Tuning a minibinder against a Sphingomonas STAS/SEC14 domain protein

The starting design was a 67-residue minibinder with three helices, the first of which lay along its target, a STAS/SEC14 domain-containing protein from an unclassified Sphingomonas.

Target sequence: MDGELSVTFDLIGGAVQARGTGIWSPPQVKGYFEDWRHVVKAVHANGLAVSAFVDMGEGLAQSDEVAGIIATMTRNIYRPGDAVAMLVSNSLAKNQMRRTLDARYHEYFISRSAAQTWLKGRAVRGPAAPPAVPTARFGRGL

Starting binder: MSEEEIKKNIKRNASILAVIFKRMSEKRQRRVIENIEEQQEEAEKNGEEKIAEAFKKVIEEFKKMMQ

Folding the sequences together gives this model.
């Protein structure tokens, strides 16, 4: 089965839309995520946060090699405020993506409307204001 | 969202998309243009002529990139 990876951009709303189907080859994934890196960089260069909806409703669990490529190519590209909503109904694919992608920027849904509502809610808030009172963070070893 | 804000968004977001458009295969480029044409046609159908014109300008710019 030929897999497909594609990206479009909502010109009015500014949300990135991606769709993944089937099983992908390493060259296909490298090409797609190279383009993705450029989009993320351009969004940030325009002073915006990434707002992306990824439709993997017809996507399958990928090989360990492909998952590794995805992890490597998406490492360290996101910034606070970025949000990626993943539409994934297949449990194996979802668990794989949770292990593969940075949990700070990705949230998982089985409902298209829930995913889109979540993205819209974050876009309206903009960058988070600093807390009024400094709080200690337990980021190490907690 | 005002018509002016929508036009500004279309222009800005097209500039972001342009970053990767030239790197796409011709097949993917055609799909992008078709998608924008659908948005332009919907705007015309809804009587949103200035928005439709903004989409038309993006389409022409992207077609030039293919040549």
């Amino acid at each position: 089965m030929d897999g497909e990876l594609s990206v479009t951009f909502d010109l009015i709303g500014g949300a990135v839309q991606a769709r993944g189907t089937g099983i992908w080859s390493p060259p296909q994934v490298k090409g797609y995520f190279e383009d993705w890196r450029h989009v993320v960089k351009a969004v940030h260069a325009n002073g915006l946060a990434v707002s992306a909806f990824v439709d993997m409703g017809e996507g399958l669990a990928q090989s360990d090699e492909v998952a590794g490529i995805i992890a490597t190519m998406t490492r360290n590209i996101y910034r606070p405020g970025d949000a990626v909503a993943m539409l994934v109904s297949n449990s194996l694919a979802k668990n794989q993506m949770r292990r593969t992608l940075d949990a700070r920027y990705h949230e998982y849904f089985i409902s298209r409307s829930a995913a889109q509502t979540w993205l819209k809610g974050r876009a309206v808030r903009g960058p988070a204001a600093p807390p009024a009172v400094p709080t200690a963070r337990f980021g190490r070893g907690l | 969202m005002s018509e002016e804000e929508i036009k500004k968004n279309i222009k800005r977001n097209a500039s972001i998309l342009a970053v990767i458009f030239k790197r796409m295969s011709e097949k993917r480029q055609r799909r992008v243009i078709e998608n924008i044409e659908e948005q332009q046609e919907e705007a015309e159908k809804n009587g949103e002529e200035k928005i439709a014109e903004a989409f038309k300008k993006v389409i022409e710019e992207f077609k030039k990139m293919m040549q």

Binder residues I6, I10, I36 and F55 gathered around a target loop carrying L11 and I12, while the binder's N9 and N13 hydrogen-bonded to that loop's backbone. Further along, binder I16 and L17 covered target F9, and binder R23 and R28 formed salt bridges with target D35.

All structures and binding effects here are computed estimates, untested by experiment. Each trial made replacements in the template, meaning the best design so far.

1. The first trial combined I10Q, R23L and V58E. Binder I10 had nestled against target L11 and I12, R23 had paired with target D35, and V58 had grazed target L11. Honestly, the mutant looked like a large step backward in predicted binding. It could not be placed reliably on the target, so any explanation is tentative, but polar side chains may have suited these greasy surroundings poorly.

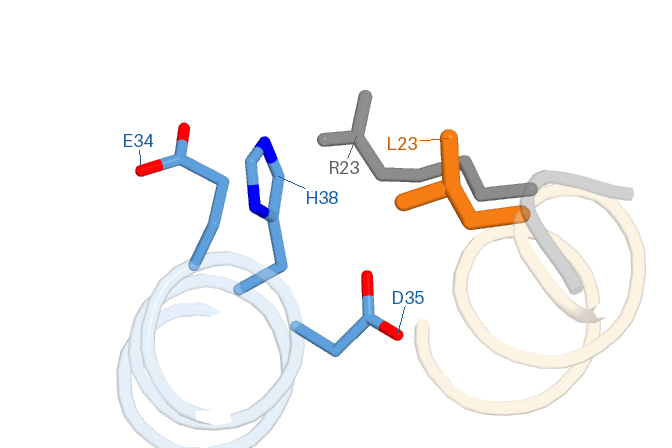
R23L near target E34, D35 and H38, with the variant laid onto the template's pose (old side chain gray, new one orange, target residues blue). The close-ups each come from a single predicted structure, whose polar contacts are dashed; a bond that most other predictions lack is treated as absent in the text.

2. Next came N13K, L17I and I36E. Binder N13 had hydrogen-bonded to the backbone of target L11, while L17 and I36 had rested on target F9 and L11, respectively. The binder bearing these replacements was predicted to stick worse than the template. No dependable pose emerged. Losing the asparagine's hydrogen bond and putting a charge beside a leucine are both plausible costs.

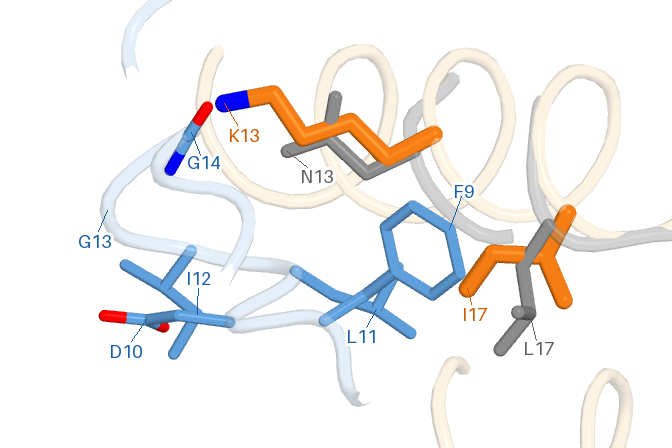
N13K and L17I beside the target stretch from F9 to G14.

3. This trial tried N9W, I10R and V19W. Binder N9 and I10 had held the target's L11–I12 loop, and V19 had brushed target H38 and A42. The computed verdict was greatly weakened binding. The model settled on no clear arrangement, though tryptophan and arginine may have been too bulky for the space around the loop.

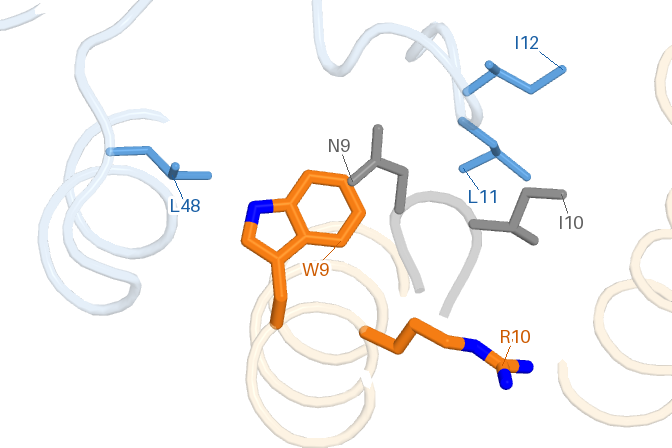
N9W and I10R near target L11, I12 and L48, with the variant laid onto the template's pose.

4. I10Q returned, now with A14L and R31V. Binder I10 had sat against the target loop, A14 had just reached target L11, and R31 had no regular partner. Swapped into the template, the changes severely impaired modelled binding and left the pose uncertain. Glutamine at position 10, shared with trial 1, was a suspect, although it was never tested alone.

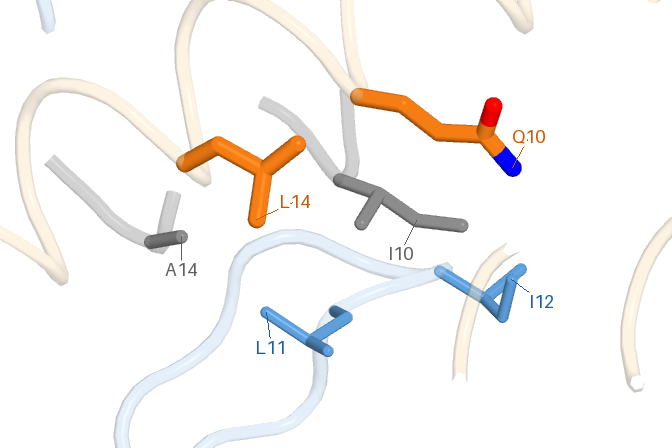
I10Q and A14L beside target L11 and I12.

5. The replacements I10W, R12E and R28K altered binder residues that had met the target's L11–I12 loop, L48 and D35, respectively. From the modelling, one would expect this variant to bind more weakly than the template. With no trustworthy pose, the contacts could not say why, though a large indole ring might have crowded the loop.

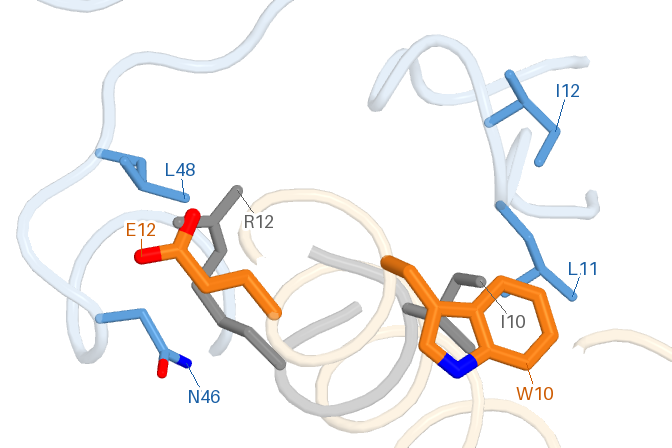
I10W and R12E with target L11, I12, N46 and L48.

6. I6M, I10V and N13R all fell on one face of the first helix. Binder I6 and I10 had leaned on target I12, and N13 had bonded to the backbone of target L11. The mutant looked like a step backward in the predictions, and its placement was unresolved. Arginine was the most drastic change, and is probably too long to reproduce asparagine's close approach to the backbone.

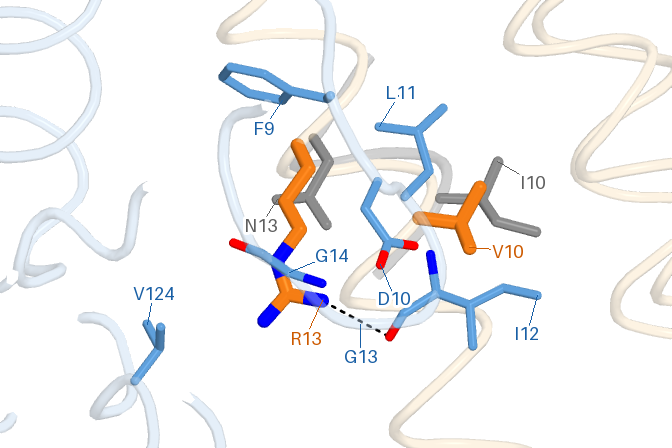
N13R and I10V with target F9 through G14 and V124.

7. I16Q was tried alone, at a binder position that had touched target F9, V43 and N46. The binder bearing it was predicted to stick about as well as the template, which stayed in place. The glutamine lay against target N46 and L48, and binder Q39 gained a hydrogen bond to the backbone of target L11, perhaps offsetting the lost hydrophobic contact.

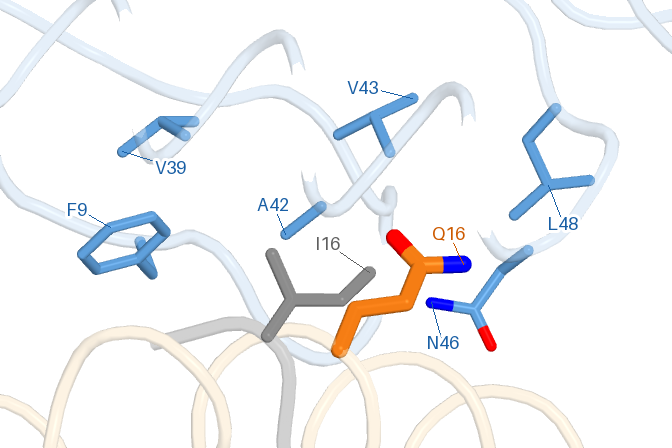
I16Q among target F9, V39, A42, V43, N46 and L48.

8. R12K exchanged one positive side chain for another where the binder rested on target L48. Computed binding was essentially unchanged, and the replacement was not kept. Lysine still met L48, suggesting that either long side chain could supply that contact. Elsewhere, binder N13 reached target G14 and binder Q39 bonded to the backbone of target L11.

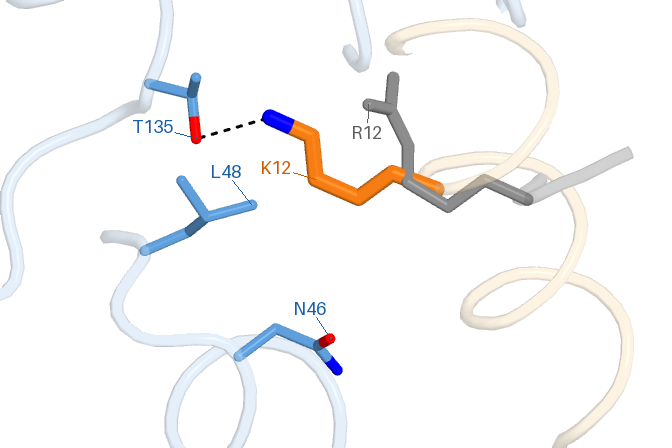
R12K near target N46, L48 and T135.

9. I10M, A14L and I16L kept all three binder sites hydrophobic. I10 and, lightly, A14 had touched target L11, while I16 had spanned target F9, V43 and N46. Introduced into the template, the set impaired predicted binding. No reliable pose was found, but the result hinted that shape mattered here as well as greasiness.

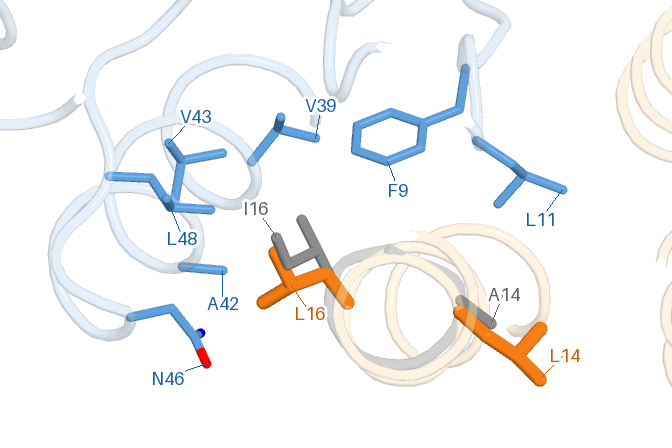
I16L and A14L with target residues including F9, L11, V43 and N46.

10. Here I10D joined A14L and R23K. Binder I10 and A14 had faced target L11, and R23 had paired with target D35. One would expect this variant to bind far more weakly than the template. Its position on the target was unclear. Burying aspartate's charge against the hydrophobic loop was a likely penalty.

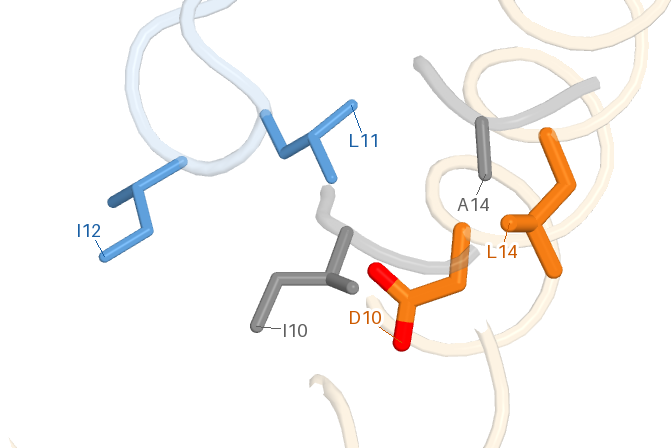
I10D and A14L beside target L11 and I12, with the variant laid onto the template's pose.

11. R23K then appeared by itself, replacing a binder arginine that had formed a salt bridge with target D35. Honestly, the prediction looked like a wash, and the template stood. Lysine gave up the bridge and only skimmed target H38, while binder Q39 bonded to the backbone of target L11. This particular salt bridge therefore seemed dispensable.

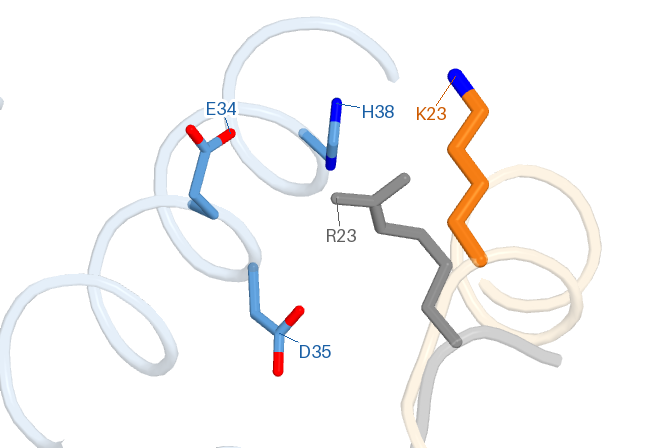
R23K near target E34, D35 and H38.

12. I10L, L17A and I36L changed the binder's hydrophobic cover over target L11, I12 and F9. The resulting binder was predicted to hold on about as well as the template and was not adopted. Binder L10 only grazed the loop, but A17 kept target F9 and L36 kept target L11. Binder N9 lost its hydrogen bond, while N13 reached target G14 and binder M24 and V32 closed onto F9, possibly compensating.

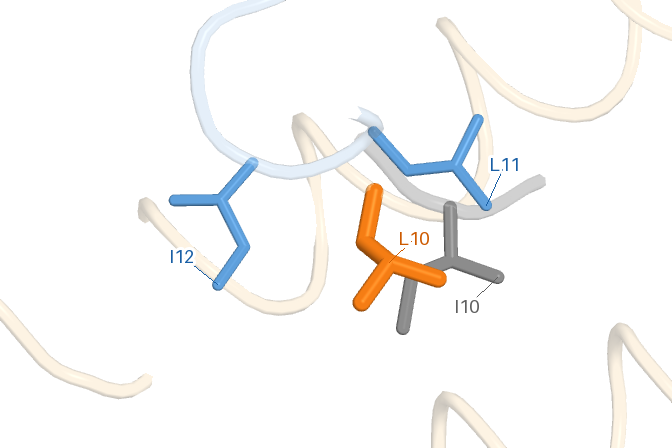
I10L beside target L11 and I12.

13. I36L came back with N13D and I16K. Binder I36 and N13 had both met target L11, and I16 had touched target F9, V43 and N46. The computed call was weaker binding, without a convincing pose. Aspartate resembles asparagine in shape but lacks its side-chain hydrogen-bond donor, which may have mattered beside the loop's backbone. The lysine could also have contributed.

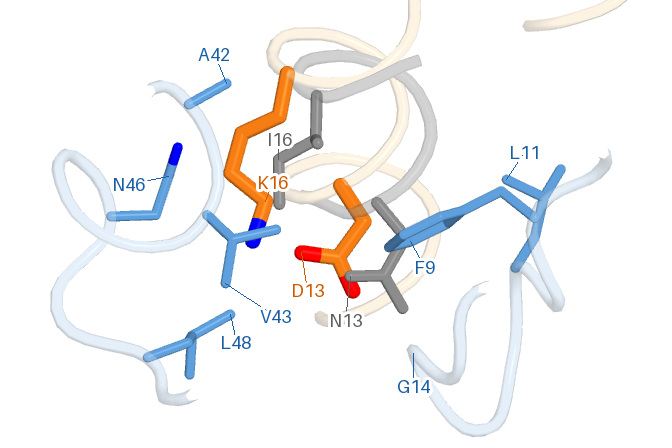
N13D and I16K near target F9, L11, V43 and N46, with the variant laid onto the template's pose.

14. This trial made A14R, I16G and V19H. Binder A14 had brushed target L11, V19 had brushed target H38 and A42, and I16 had sat on target F9, V43 and N46. Swapped into the template, the changes did not appreciably alter modelled binding and were dropped. The pose shifted, leaving the glycine without a steady partner and the histidine against target N46. Binder F21 found target F9, and N13 bonded to the backbone of target I12, so repositioning may have made up for the missing side chain.

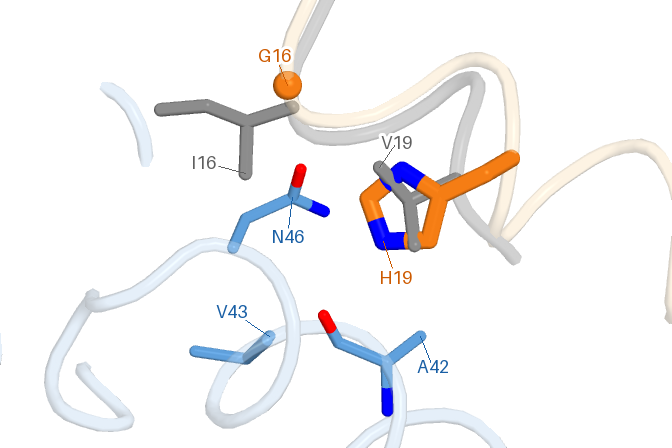
I16G and V19H near target A42, V43 and N46, with the old binder laid onto the new pose.

15. N13D and I36L were next combined with R23P. Binder N13 and I36 had contacted target L11, and R23 had paired with target D35. One would expect much weaker binding from this variant than from the template. It had no well-defined pose. Beyond the possible cost of aspartate, proline may have distorted the end of the first helix, since it cannot donate a backbone hydrogen bond.

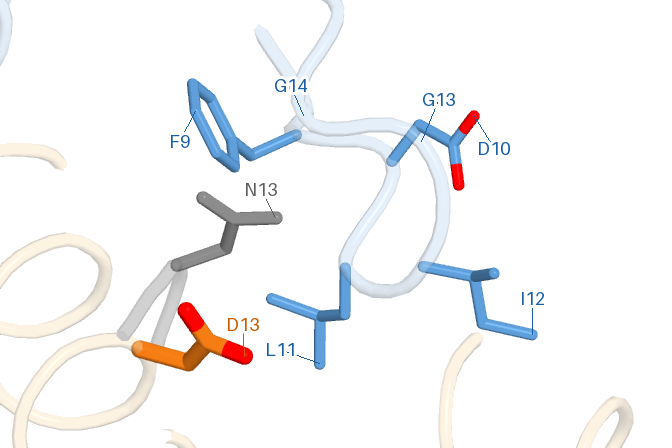
N13D beside target F9 through G14, with the variant laid onto the template's pose.

16. I16M was a lone replacement at the binder site facing target F9, V43 and N46. The mutant looked like an improvement in predicted binding and became the template. Methionine retained those partners and also reached target A42 and L48. Its longer, unbranched side chain probably followed this largely hydrophobic surface better than isoleucine, and suited it chemically better than the similarly long glutamine of trial 7.

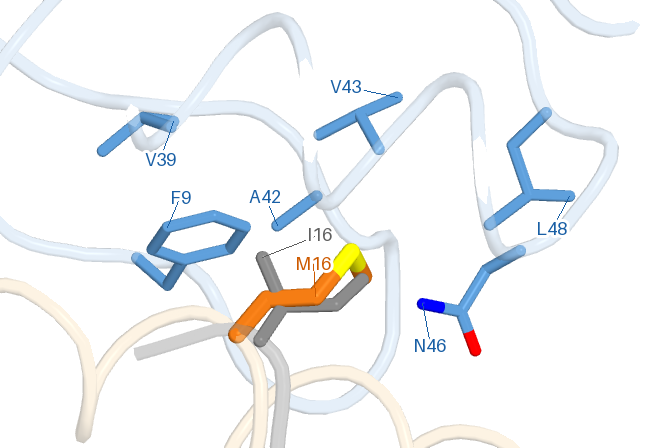
I16M among target F9, V39, A42, V43, N46 and L48.

17. On top of I16M came I20V, M24L and N35S. Binder I20 had rested on target D35 and V39, M24 had skimmed target V7, and N35 had skimmed target T8 and F9. The binder bearing them was predicted to stick better than the template, and all three were carried forward. In a shifted pose, V20 met target F9, V16, V39 and F138, L24 met F9, and S35 met T8. Binder M16 let go of target F9 and V43, and N13 took over from N9 in bonding to target I12. More compact side chains may have let the binder settle differently, but none could be credited alone.

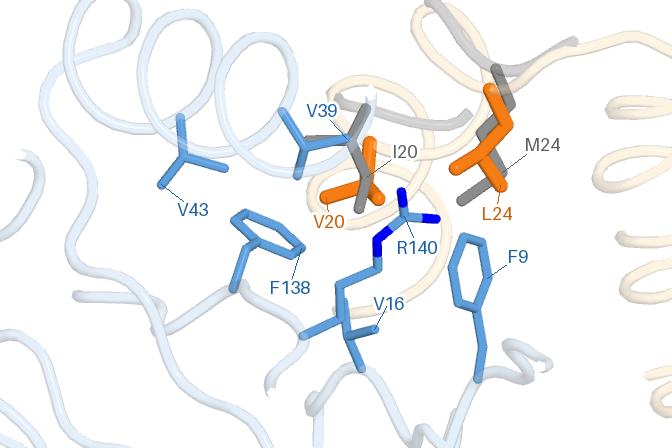
I20V and M24L near target F9, V16, V39 and F138, with the old binder laid onto the new pose.

18. V19S, R23L and R31E followed. In the current template, binder V19 had lain on target A42, V43 and N46, R23 on target V39 and A42, and R31 had grazed target E4 and V7. Computed binding improved greatly, making this the new template. The pose moved again: S19 only brushed A42, L23 rested on target H38, and binder N9 regained its bond to target I12. E31 lay against target S6 and V7 and hydrogen-bonded to the V7 backbone, despite the like charge of E4 nearby. That hold on the strand may have helped, although the replacements were not separated. R23L had also featured in trial 1, so a losing combination need not condemn each of its members.

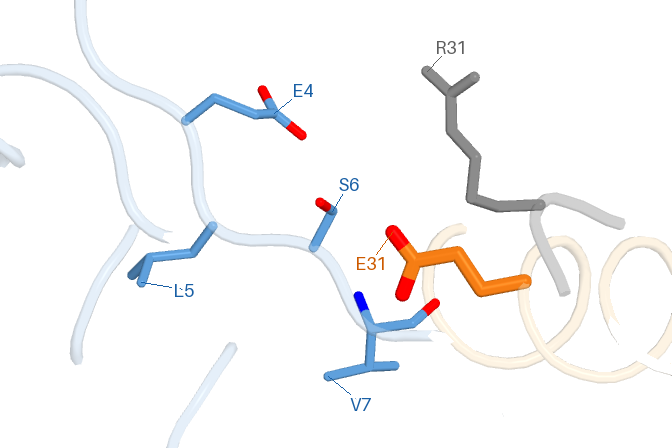
R31E beside target E4, L5, S6 and V7.

19. This trial introduced I6V, L17I and F62W. Binder I6 had touched target I12, L17 had touched target F9, and F62 had no consistent target contact. Swapped into the template, the changes sharply impaired predicted binding and were discarded. V6 and I17 kept the old partners and W62 reached F9, but binder M16 lost target A42 and V43, and E31 lost its bond to target V7. The larger ring or the newly β-branched residue 17 may have nudged the binder away from contacts worth more than those it gained.

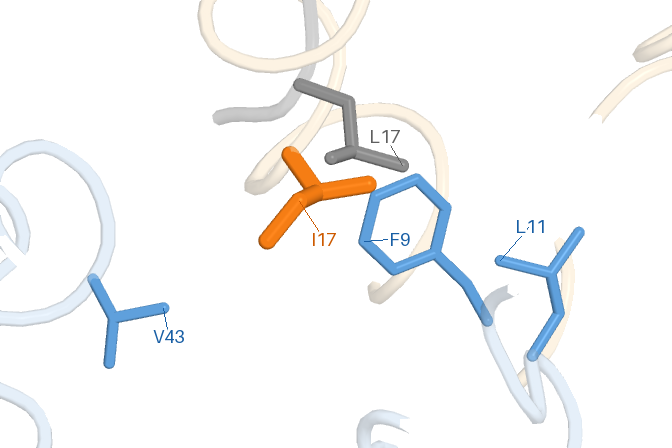
L17I with target F9, L11 and V43.

The best design overall came from trial 18. It carried I16M, V19S, I20V, R23L, M24L, R31E and N35S, and was predicted to bind far better than the start, with a confidently modelled interface.

Final binder: MSEEEIKKNIKRNASMLASVFKLLSEKRQREVIESIEEQQEEAEKNGEEKIAEAFKKVIEEFKKMMQ

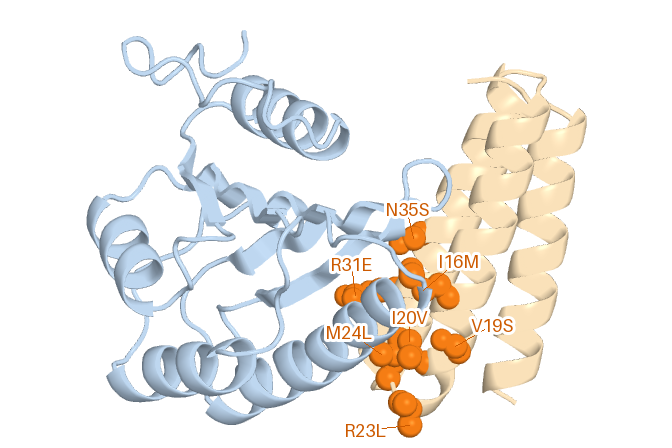
The whole final complex, with the target pale blue, the binder pale orange and side chains that differ from the start as orange spheres.

What does this target want from a binder? At its L11–I12 loop, the predictions favor hydrophobic cover from binder positions 6, 10, 36 and 55, with the amides of N9, N13 and Q39 bonding to the target backbone. Position 10 accommodated isoleucine or leucine, and position 13 is best left as asparagine. Every other residue tried at those two sites accompanied weaker predicted binding, though always alongside other replacements.

Along the target helix, the predictions favor methionine at binder position 16, against target A42, V43 and N46, the only gain traced to a single replacement. Binder V20 and L23 supplied aliphatic contact with target H38, while S25 and R28 engaged target D35 through hydrogen bonds and a salt bridge. Along the target strand, the favored design covered F9 with binder L17 and V32, bonded to the backbone through E31 and S35, and paired K27 with target E4. The predictions argue against charged or very bulky residues at positions 10 and 13, probably against proline in the first helix, and against added bulk near target F9 that comes at the expense of the hold on the helix and strand.